How does an antibody grip helices whose nonpolar side chains lie among serines, threonines and charged groups, beside an acidic loop? It must cover the greasy patches without stranding polar groups away from water. That is the problem posed by this site on a DUF1844 domain-containing protein from Rhodopirellula bahusiensis.

Target: MEQIEEMGSKITTAFASGKPNDAHGELHEIGHLIECLPELAKKADLSSEQQDTVSEATEALMNAFGELDNTLHGGEEVDVDIVFEKISTQLKTLQPML

Starting heavy-chain and light-chain variable domains: VH: EVQLLESGGGVVQPGGSLRLSCAASGFVMLLLIINWVRQAPGRGLEWVSAIGYNDDDIYYADSVKGRFTISRDNSKNTLYLQMNSLRAEDTAVYYCAKFRAKAGGRFKNTDSQYWGQGTLVTVSS VL: DIVMTQSPLSLPVTPGEPASISCRSSQSLLHSNGNTYLDWYLQKPGQSPQLLIYLVSNRASGVPDRFSGSGSGTDFTLKISRVEAEDVGVYYCMQSLEYPYTFGQGTRLEIK

Folding the sequences together gives this model.
């Protein structure tokens, strides 16, 4: 969780500063870290309900960071502050669990 | 809904110190660039400091460099402004604020911004 | 530092009449990404500042269409087509192109 938060902060700061390309490498790396969360939830003996919550949050995080990366590569335009809200919501869900 | 709440203002003598707090609710603060903006009584707005990604993204106005230190405690979702060697001209209401993101190119422009209510700092003999 | 200069600093207006506020920057606010980083804020009496106009001409959410912004480079204008009593306060232009961010001196709009 700490690595995801740190890398997420670097990404959101770069985008909010108008320098999104400074975080392009981090956008690639963060997906690998996020994809590990469901297995960490299993290893932490979270309940079945909690593991479903982690899996849903993981998917939402992947989609949110994917929106930023997609726009960098000529995809659909996004409002970065709306995407930041999506990321924040999922981090708030995950922080007490992992 | 994001809320920012300043605290820690008060009366202090010249040369004294004070620590302001900006607590966030409804948002993970480490994802935001947070600014301190001050307003002397009957005067205009002056930007003071900003913090984004940890130590690499910390900025100060020349008028406060070396005297003020901005920091963040992520476990408390709270930002601090440590003010040392205070002067009469530092007397102001201090706001913490999130300004709109500066994204350009293929990113949509946004109007998302949040301001706290302000906390009064008075530097007086 | 980018200096922001507003005029007038005091603006008495009769309700229903137009108002115009000028802001000039000491250097261009155009960024290489195509945006011009000039925003307008209103601080109503006893309140925190609130965003009115961003990137020269875009109205923030909830801002009435009687407010409009225009300009380019170093020269910008905020217009109110018909001033209402609720429009009283101090109007600030701000540049967010580079740190330190800087504000104009403020324009106090008053009902005459």
């Amino acid at each position: 969780m700490e690595q995801i938060e740190e890398m997420g902060s670097k990404i959101t700061t770069a985008f909010a500063s108008g320098k999104p390309n400074d975080a392009h490498g981090e956008l690639h790396e963060i997906g690998h870290l996020i994809e590990c969360l469901p297995e960490l939830a299993k290893k932490a003996d979270l309940s079945s309900e909690q593991q479903d919550t982690v899996s849903e949050a993981t998917e939402a995080l992947m989609n949110a960071f994917g929106e930023l990366d997609n726009t960098l590569h000529g995809g659909e335009e996004v409002d970065v502050d709306i995407v930041f809200e999506k990321i924040s919501t999922q981090l708030k869900t995950l922080q007490p669990m992992l | 809904e994001v809320q920012l709440l300043e605290s820690g203002g008060g009366v202090v003598q010249p040369g004294g110190s004070l620590r302001l707090s900006c607590a966030a609710s409804g948002f993970v603060m480490l994802l935001l660039i947070i600014n301190w903006v001050r307003q002397a009584p009957g005067r205009g707005l002056e930007w003071v400091s900003a913090i984004g990604y940890n130590d690499d993204d910390i900025y100060y106005a020349d008028s406060v460099k070396g005297r003020f230190t901005i920091s963040r405690d992520n476990s408390k979702n709270t930002l601090y402004l440590q003010m040392n060697s205070l002067r009469a001209e530092d007397t102001a209401v201090y706001y913490c604020a999130k300004f709109r993101a500066k994204a350009g190119g293929r990113f949509k422009n946004t109007d998302s911004q949040y301001w706290g209510q302000g906390t009064l700092v008075t530097v007086s003999s | 530092d980018i200096v922001m200069t507003q005029s007038p600093l005091s603006l008495p207006v009769t309700p229903g009449e137009p108002a115009s506020i000028s802001c000039r920057s000491s250097q261009s606010l155009l960024h290489s990404n195509g945006n011009t980083y000039l925003d307008w804020y209103l601080q109503k009496p006893g309140q925190s500042p609130q965003l009115l106009i961003y990137l020269v001409s875009n109205r923030a959410s909830g801002v009435p269409d009687r407010f409009s912004g225009s300009g380019s480079g170093t020269d910008f204008t905020l217009k109110i087509s018909r001033v209402e009593a609720e429009d009283v306060g101090v109007y600030y232009c701000m540049q967010s192109l580079e740190y330190p961010y800087t504000f104009g001196q403020g324009t106090r709009l008053e009902i005459k």

Numbering runs sequentially along each chain. Every structure and binding effect here is a model's informed guess, not a measurement.

Problem: Heavy-chain L30 touches target E5 and S9, while heavy-chain N54 has no steady partner. Do L30D and N54R weaken the interaction?

Solution: Yes, predicted binding falls sharply. No reliable pose emerges, so the cause is unclear.

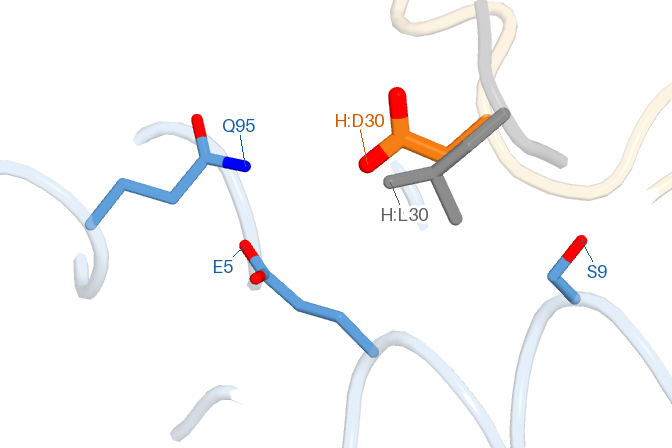
Heavy-chain L30D overlaid on the earlier pose, with the old side chain gray, the new orange, and target E5, S9 and Q95 blue. The close-ups each come from a single predicted structure, whose polar contacts are dashed; the text counts only contacts that most of the models share.

Problem: Heavy-chain L31 nestles among target T12, I87, S88 and L91; heavy-chain K102 hydrogen-bonds to target A16, backbone to backbone. How would you describe the impact of L31I with K102L?

Solution: Strongly negative, the model predicts. Leucine adds packing against target A16 and S17, but isoleucine loses target L91. Branching nearer the backbone may fit poorly here.

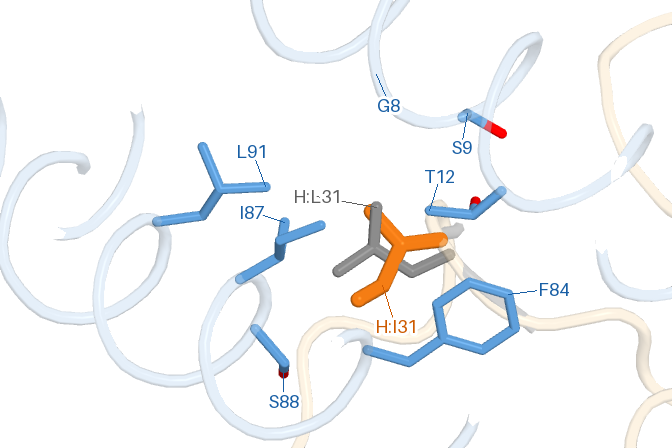
Heavy-chain L31I among target T12, I87, S88 and L91.

Problem: Heavy-chain G26 grazes target K92, and heavy-chain Y53 lies across target E6, S9, K10 and T13. Which way, if any, would G26P and Y53W move binding?

Solution: Far downward, in the prediction, with no dependable pose. Proline's rigidity or tryptophan's bulk could be responsible.

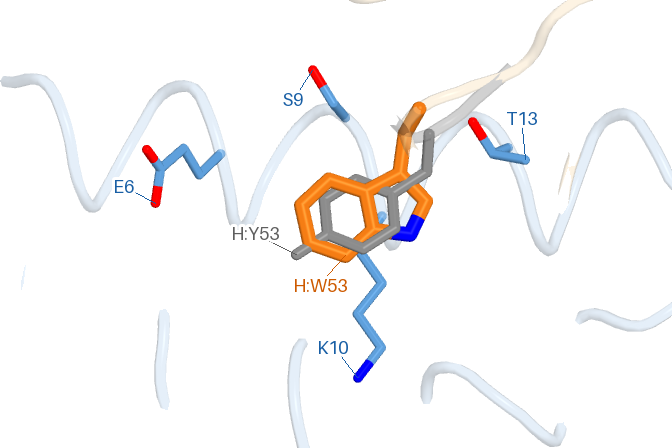
Heavy-chain Y53W beside target E6, S9, K10 and T13.

Problem: Heavy-chain F27 rests on target F84, E85 and S88, and heavy-chain D57 on target T13. Do F27S and D57A weaken the interaction?

Solution: Yes, modelled binding suffers greatly. The pose is uncertain, but shrinking both residues plausibly removes useful packing.

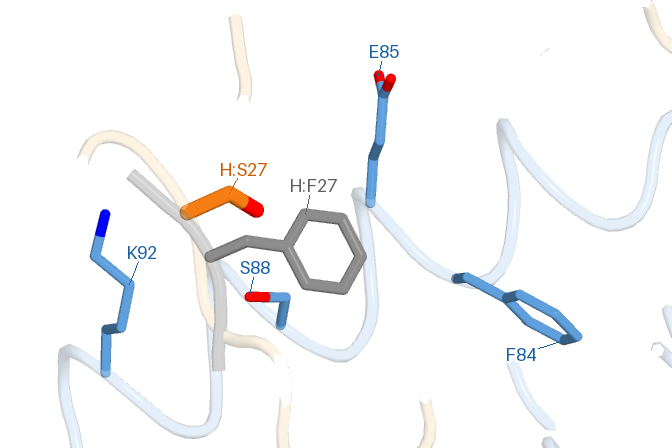
Heavy-chain F27S overlaid on the earlier pose, near target F84, E85 and S88.

Problem: Heavy-chain I33 touches target T13 and A16, while heavy-chain G26 skims target K92. What is the impact of G26A with I33L?

Solution: Very negative, by prediction. Leucine trades target T13 for S17, and alanine makes only glancing contact. Losing either that threonine contact or glycine's flexibility may matter.

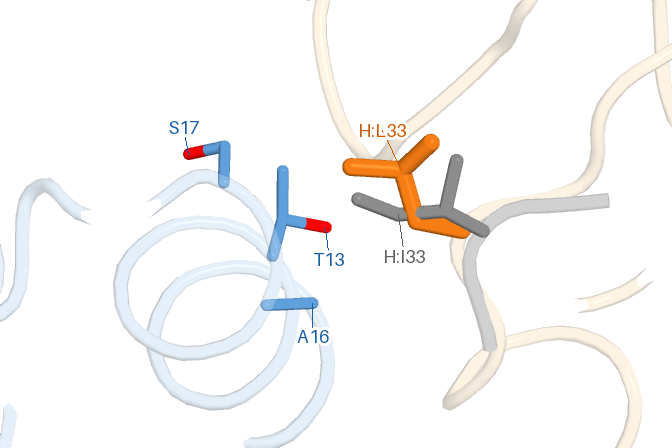
Heavy-chain I33L beside target T13, A16 and S17.

Problem: Heavy-chain L31 bridges target T12 and L91, and heavy-chain Y53 stretches from target E6 to T13. Where would L31F with Y53A move binding?

Solution: Steeply downward, the model says. Alanine reaches only target S9, phenylalanine loses the backbone hydrogen bond to target T12, and heavy-chain F27 loses its packing. The pair seems to reseat the first heavy-chain loop.

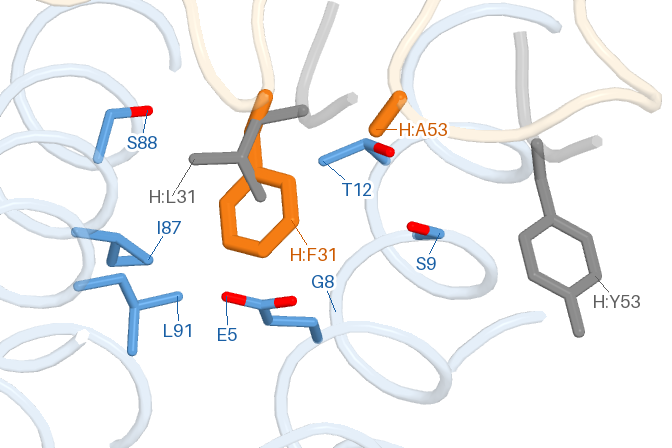
Heavy-chain L31F and Y53A with target S9, T12, I87 and L91.

Problem: Heavy-chain L30 meets target E5 and S9; heavy-chain G52 brushes target S9 and T13. Do L30F and G52T weaken the interaction?

Solution: Yes, severely in the model. Phenylalanine reaches target L91 and threonine meets target T13, but heavy-chain L31 loses target T12 and L91. The added bulk may displace it.

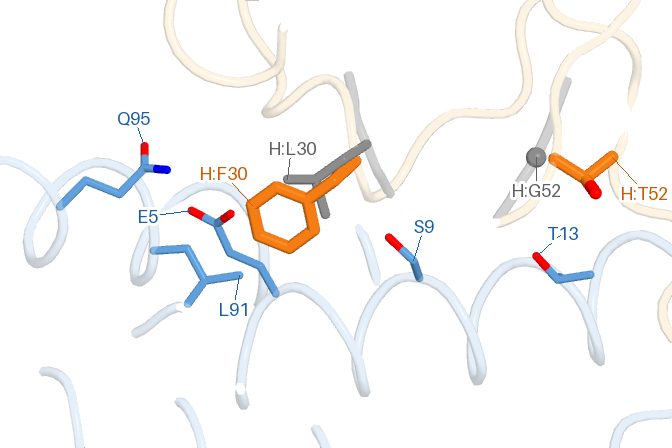
Heavy-chain L30F and G52T with target E5, S9, T13 and L91.

Problem: Heavy-chain L31 sits between target T12 and I87, and heavy-chain S112 against target D81. How would you describe the impact of L31F with S112D?

Solution: Strongly negative, as computed, with no trustworthy pose. Crowding by the ring or repulsion between aspartates could explain it.

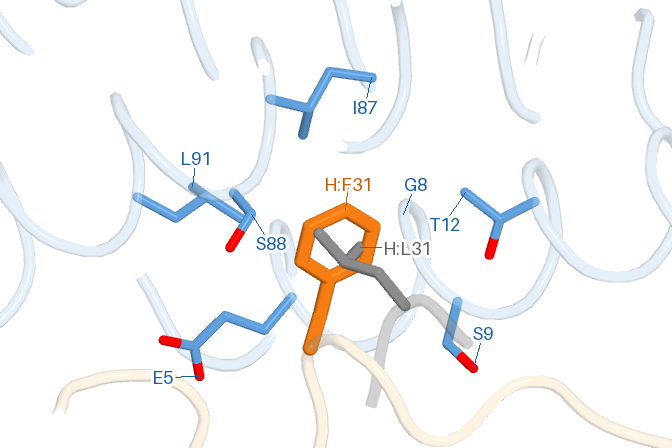
Heavy-chain L31F among target T12, I87, S88 and L91.

Problem: Heavy-chain R106 hydrogen-bonds to the backbone of target G74 and G75. Heavy-chain F107 lodges among target F15, P20, T71, L72, V78 and V80. Which way would R106A and F107N move binding?

Solution: Upward, the model predicts, and both mutations enter the best design so far. Alanine has no steady partner and asparagine only brushes target D79, while heavy-chain A103 shifts from target V80 to F15. The loop may settle more comfortably, but contacts alone do not explain the gain.

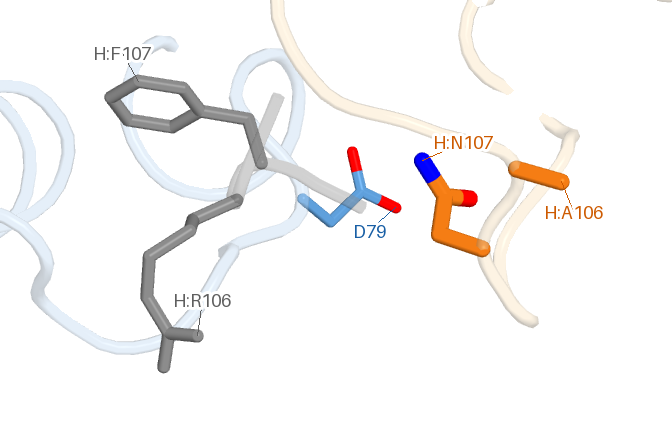
Heavy-chain F107N and R106A with target D79, the old binder overlaid on the new pose.

Problem: Heavy-chain G26 lightly touches target K92, as heavy-chain N109 does target D79 and I82. Do G26Y and N109H weaken the interaction?

Solution: Yes, predicted binding drops far below the best design so far. Histidine rests on target D79 and tyrosine hardly engages, which leaves the loss unexplained.

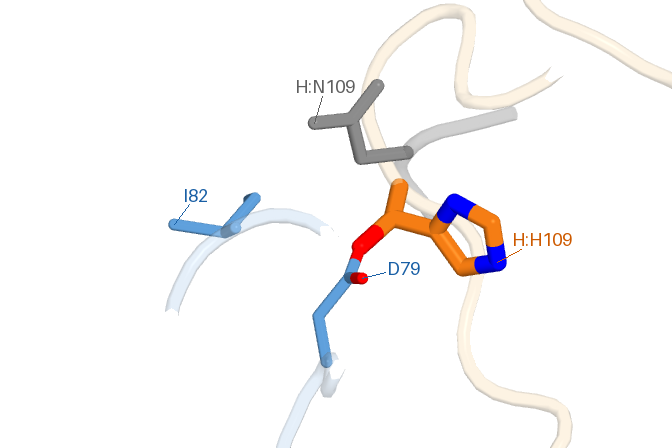
Heavy-chain N109H beside target D79 and I82.

Problem: Heavy-chain A103 now contacts target F15 and P20, while heavy-chain S112 touches target D81. What is the impact of A103Y with S112H?

Solution: Positive, by prediction, and both are carried forward. Tyrosine keeps alanine's contacts and hydrogen-bonds to the backbone of target T71. Histidine hydrogen-bonds to target D79 and lies against D79, D81 and I82. Heavy-chain G105 also gains a backbone hydrogen bond with target V78. Either ring may help by combining packing with a polar bond.

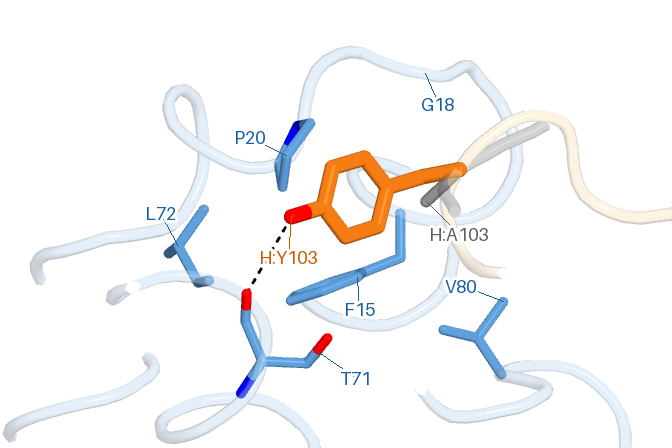
Heavy-chain A103Y among target F15, P20 and T71.

Problem: Heavy-chain F27 covers target F84, E85 and S88; heavy-chain L30 covers target E5 and S9. Where would F27M and L30V move binding?

Solution: Downward, in the model. Methionine keeps the same partners, but valine loses target E5. Shorter reach or the missing aromatic ring may be the cost.

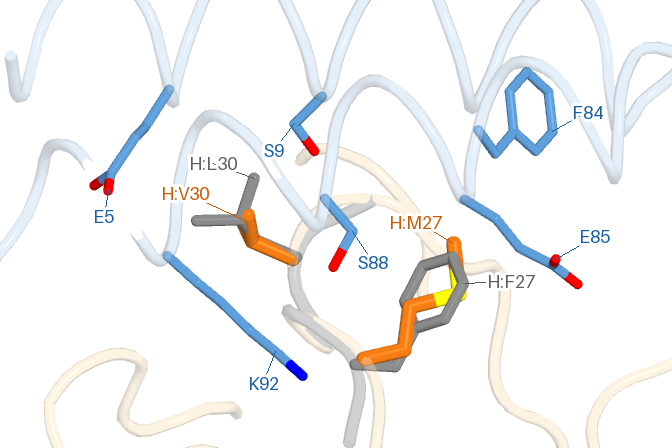
Heavy-chain F27M and L30V with target E5, S9, F84, E85 and S88.

Problem: Heavy-chain G26 skirts target K92, while heavy-chain L31 contacts target T12, I87, S88 and L91. Do G26N and L31A weaken the interaction?

Solution: Yes, the predicted loss is large. Asparagine stays peripheral, and alanine merely grazes target T12 and F84, probably leaving leucine's space unfilled.

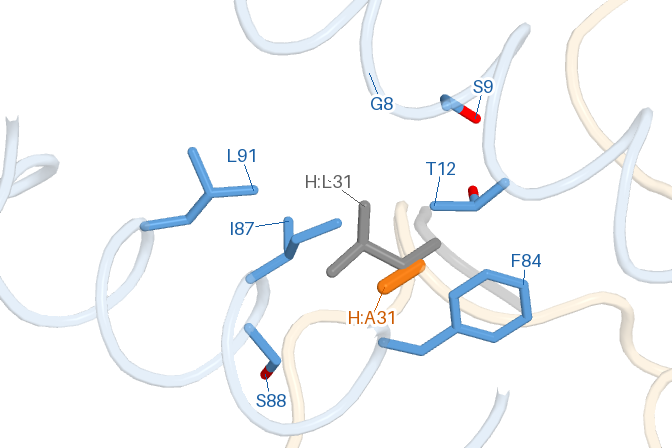
Heavy-chain L31A with target T12, F84, I87 and L91.

Problem: Heavy-chain K98 forms a salt bridge with target D81, and heavy-chain L31 presses against target I87 and L91. How would you describe the impact of L31T with K98R?

Solution: Very negative, the model suggests, and no convincing pose appears. Threonine may be too small and polar, or arginine may distort the salt bridge.

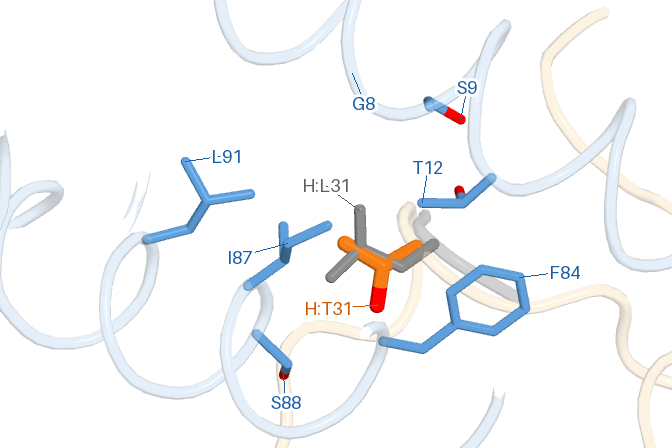
Heavy-chain L31T with target T12, I87, S88 and L91.

Problem: Heavy-chain L31 touches target T12, I87, S88 and L91; heavy-chain N107 now rests on target D79. Which way would L31M and N107R move binding?

Solution: Sharply downward, as modelled. Methionine exchanges target I87 and S88 for E5, G8 and S9, perhaps bridging the helices less well. Arginine finds no steady partner despite the nearby acids.

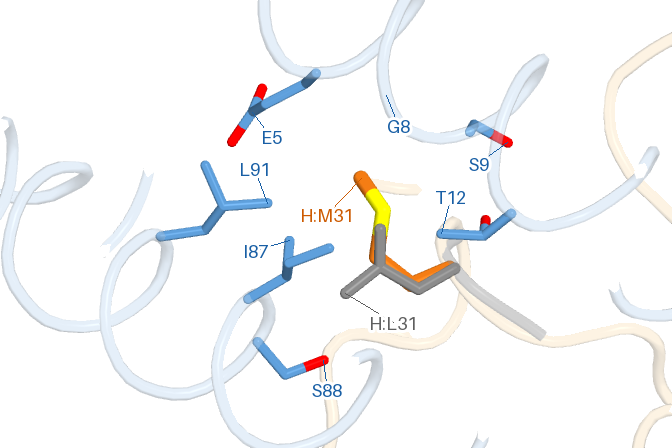
Heavy-chain L31M with target E5, G8, S9, I87 and L91.

Problem: Heavy-chain L31 spans target T12 and I87, and heavy-chain G105 pairs backbones with target V78. Do L31Y and G105L weaken the interaction?

Solution: Yes, greatly in the prediction. Leucine keeps the backbone bond and adds packing against target E77 and V78. Tyrosine spreads toward target E5 but loses I87, and heavy-chain F27 loses its packing. As in the L31F and Y53A trial, a ring may push the loop out of place.

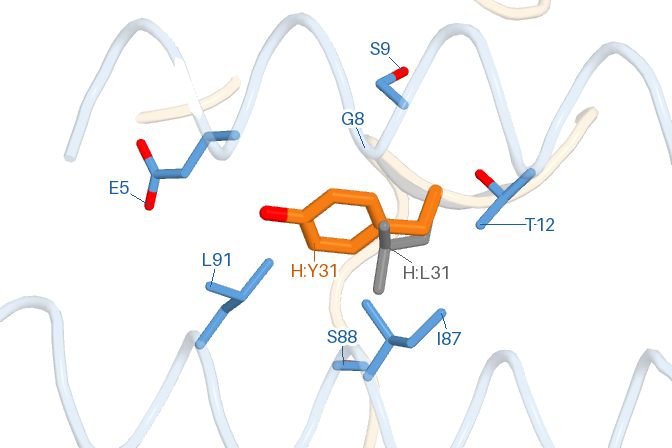
Heavy-chain L31Y with target E5, T12, I87, S88 and L91.

The best design overall carries heavy-chain A103Y, R106A, F107N and S112H: VH: EVQLLESGGGVVQPGGSLRLSCAASGFVMLLLIINWVRQAPGRGLEWVSAIGYNDDDIYYADSVKGRFTISRDNSKNTLYLQMNSLRAEDTAVYYCAKFRAKYGGANKNTDHQYWGQGTLVTVSS VL: DIVMTQSPLSLPVTPGEPASISCRSSQSLLHSNGNTYLDWYLQKPGQSPQLLIYLVSNRASGVPDRFSGSGSGTDFTLKISRVEAEDVGVYYCMQSLEYPYTFGQGTRLEIK

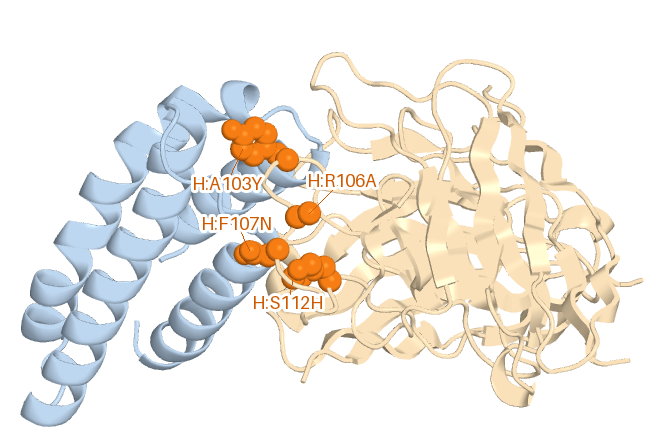
The final complex, with the target pale blue, the binder pale orange and the mutated side chains as orange spheres.

What does this target want? The predictions favor a heavy-chain interface with two parts. Against the helices, they favor heavy-chain F27, V28, L30, I33 and Y53 around a leucine at 31, which reaches target T12, I87, S88 and L91 together. Around the acidic loop and target F15, they favor packing combined with polar bonds: heavy-chain K98 to target D81, heavy-chain H112 to target D79, and heavy-chain Y103 to the backbone of target T71. Large side chains at heavy-chain 106 and 107 appear dispensable.

The predictions discourage replacing heavy-chain L31 or G26, or shrinking the aromatics at heavy-chain 27 and 53, although paired mutations leave individual blame uncertain. Above all, they discourage new contacts that unseat the packing across the helices.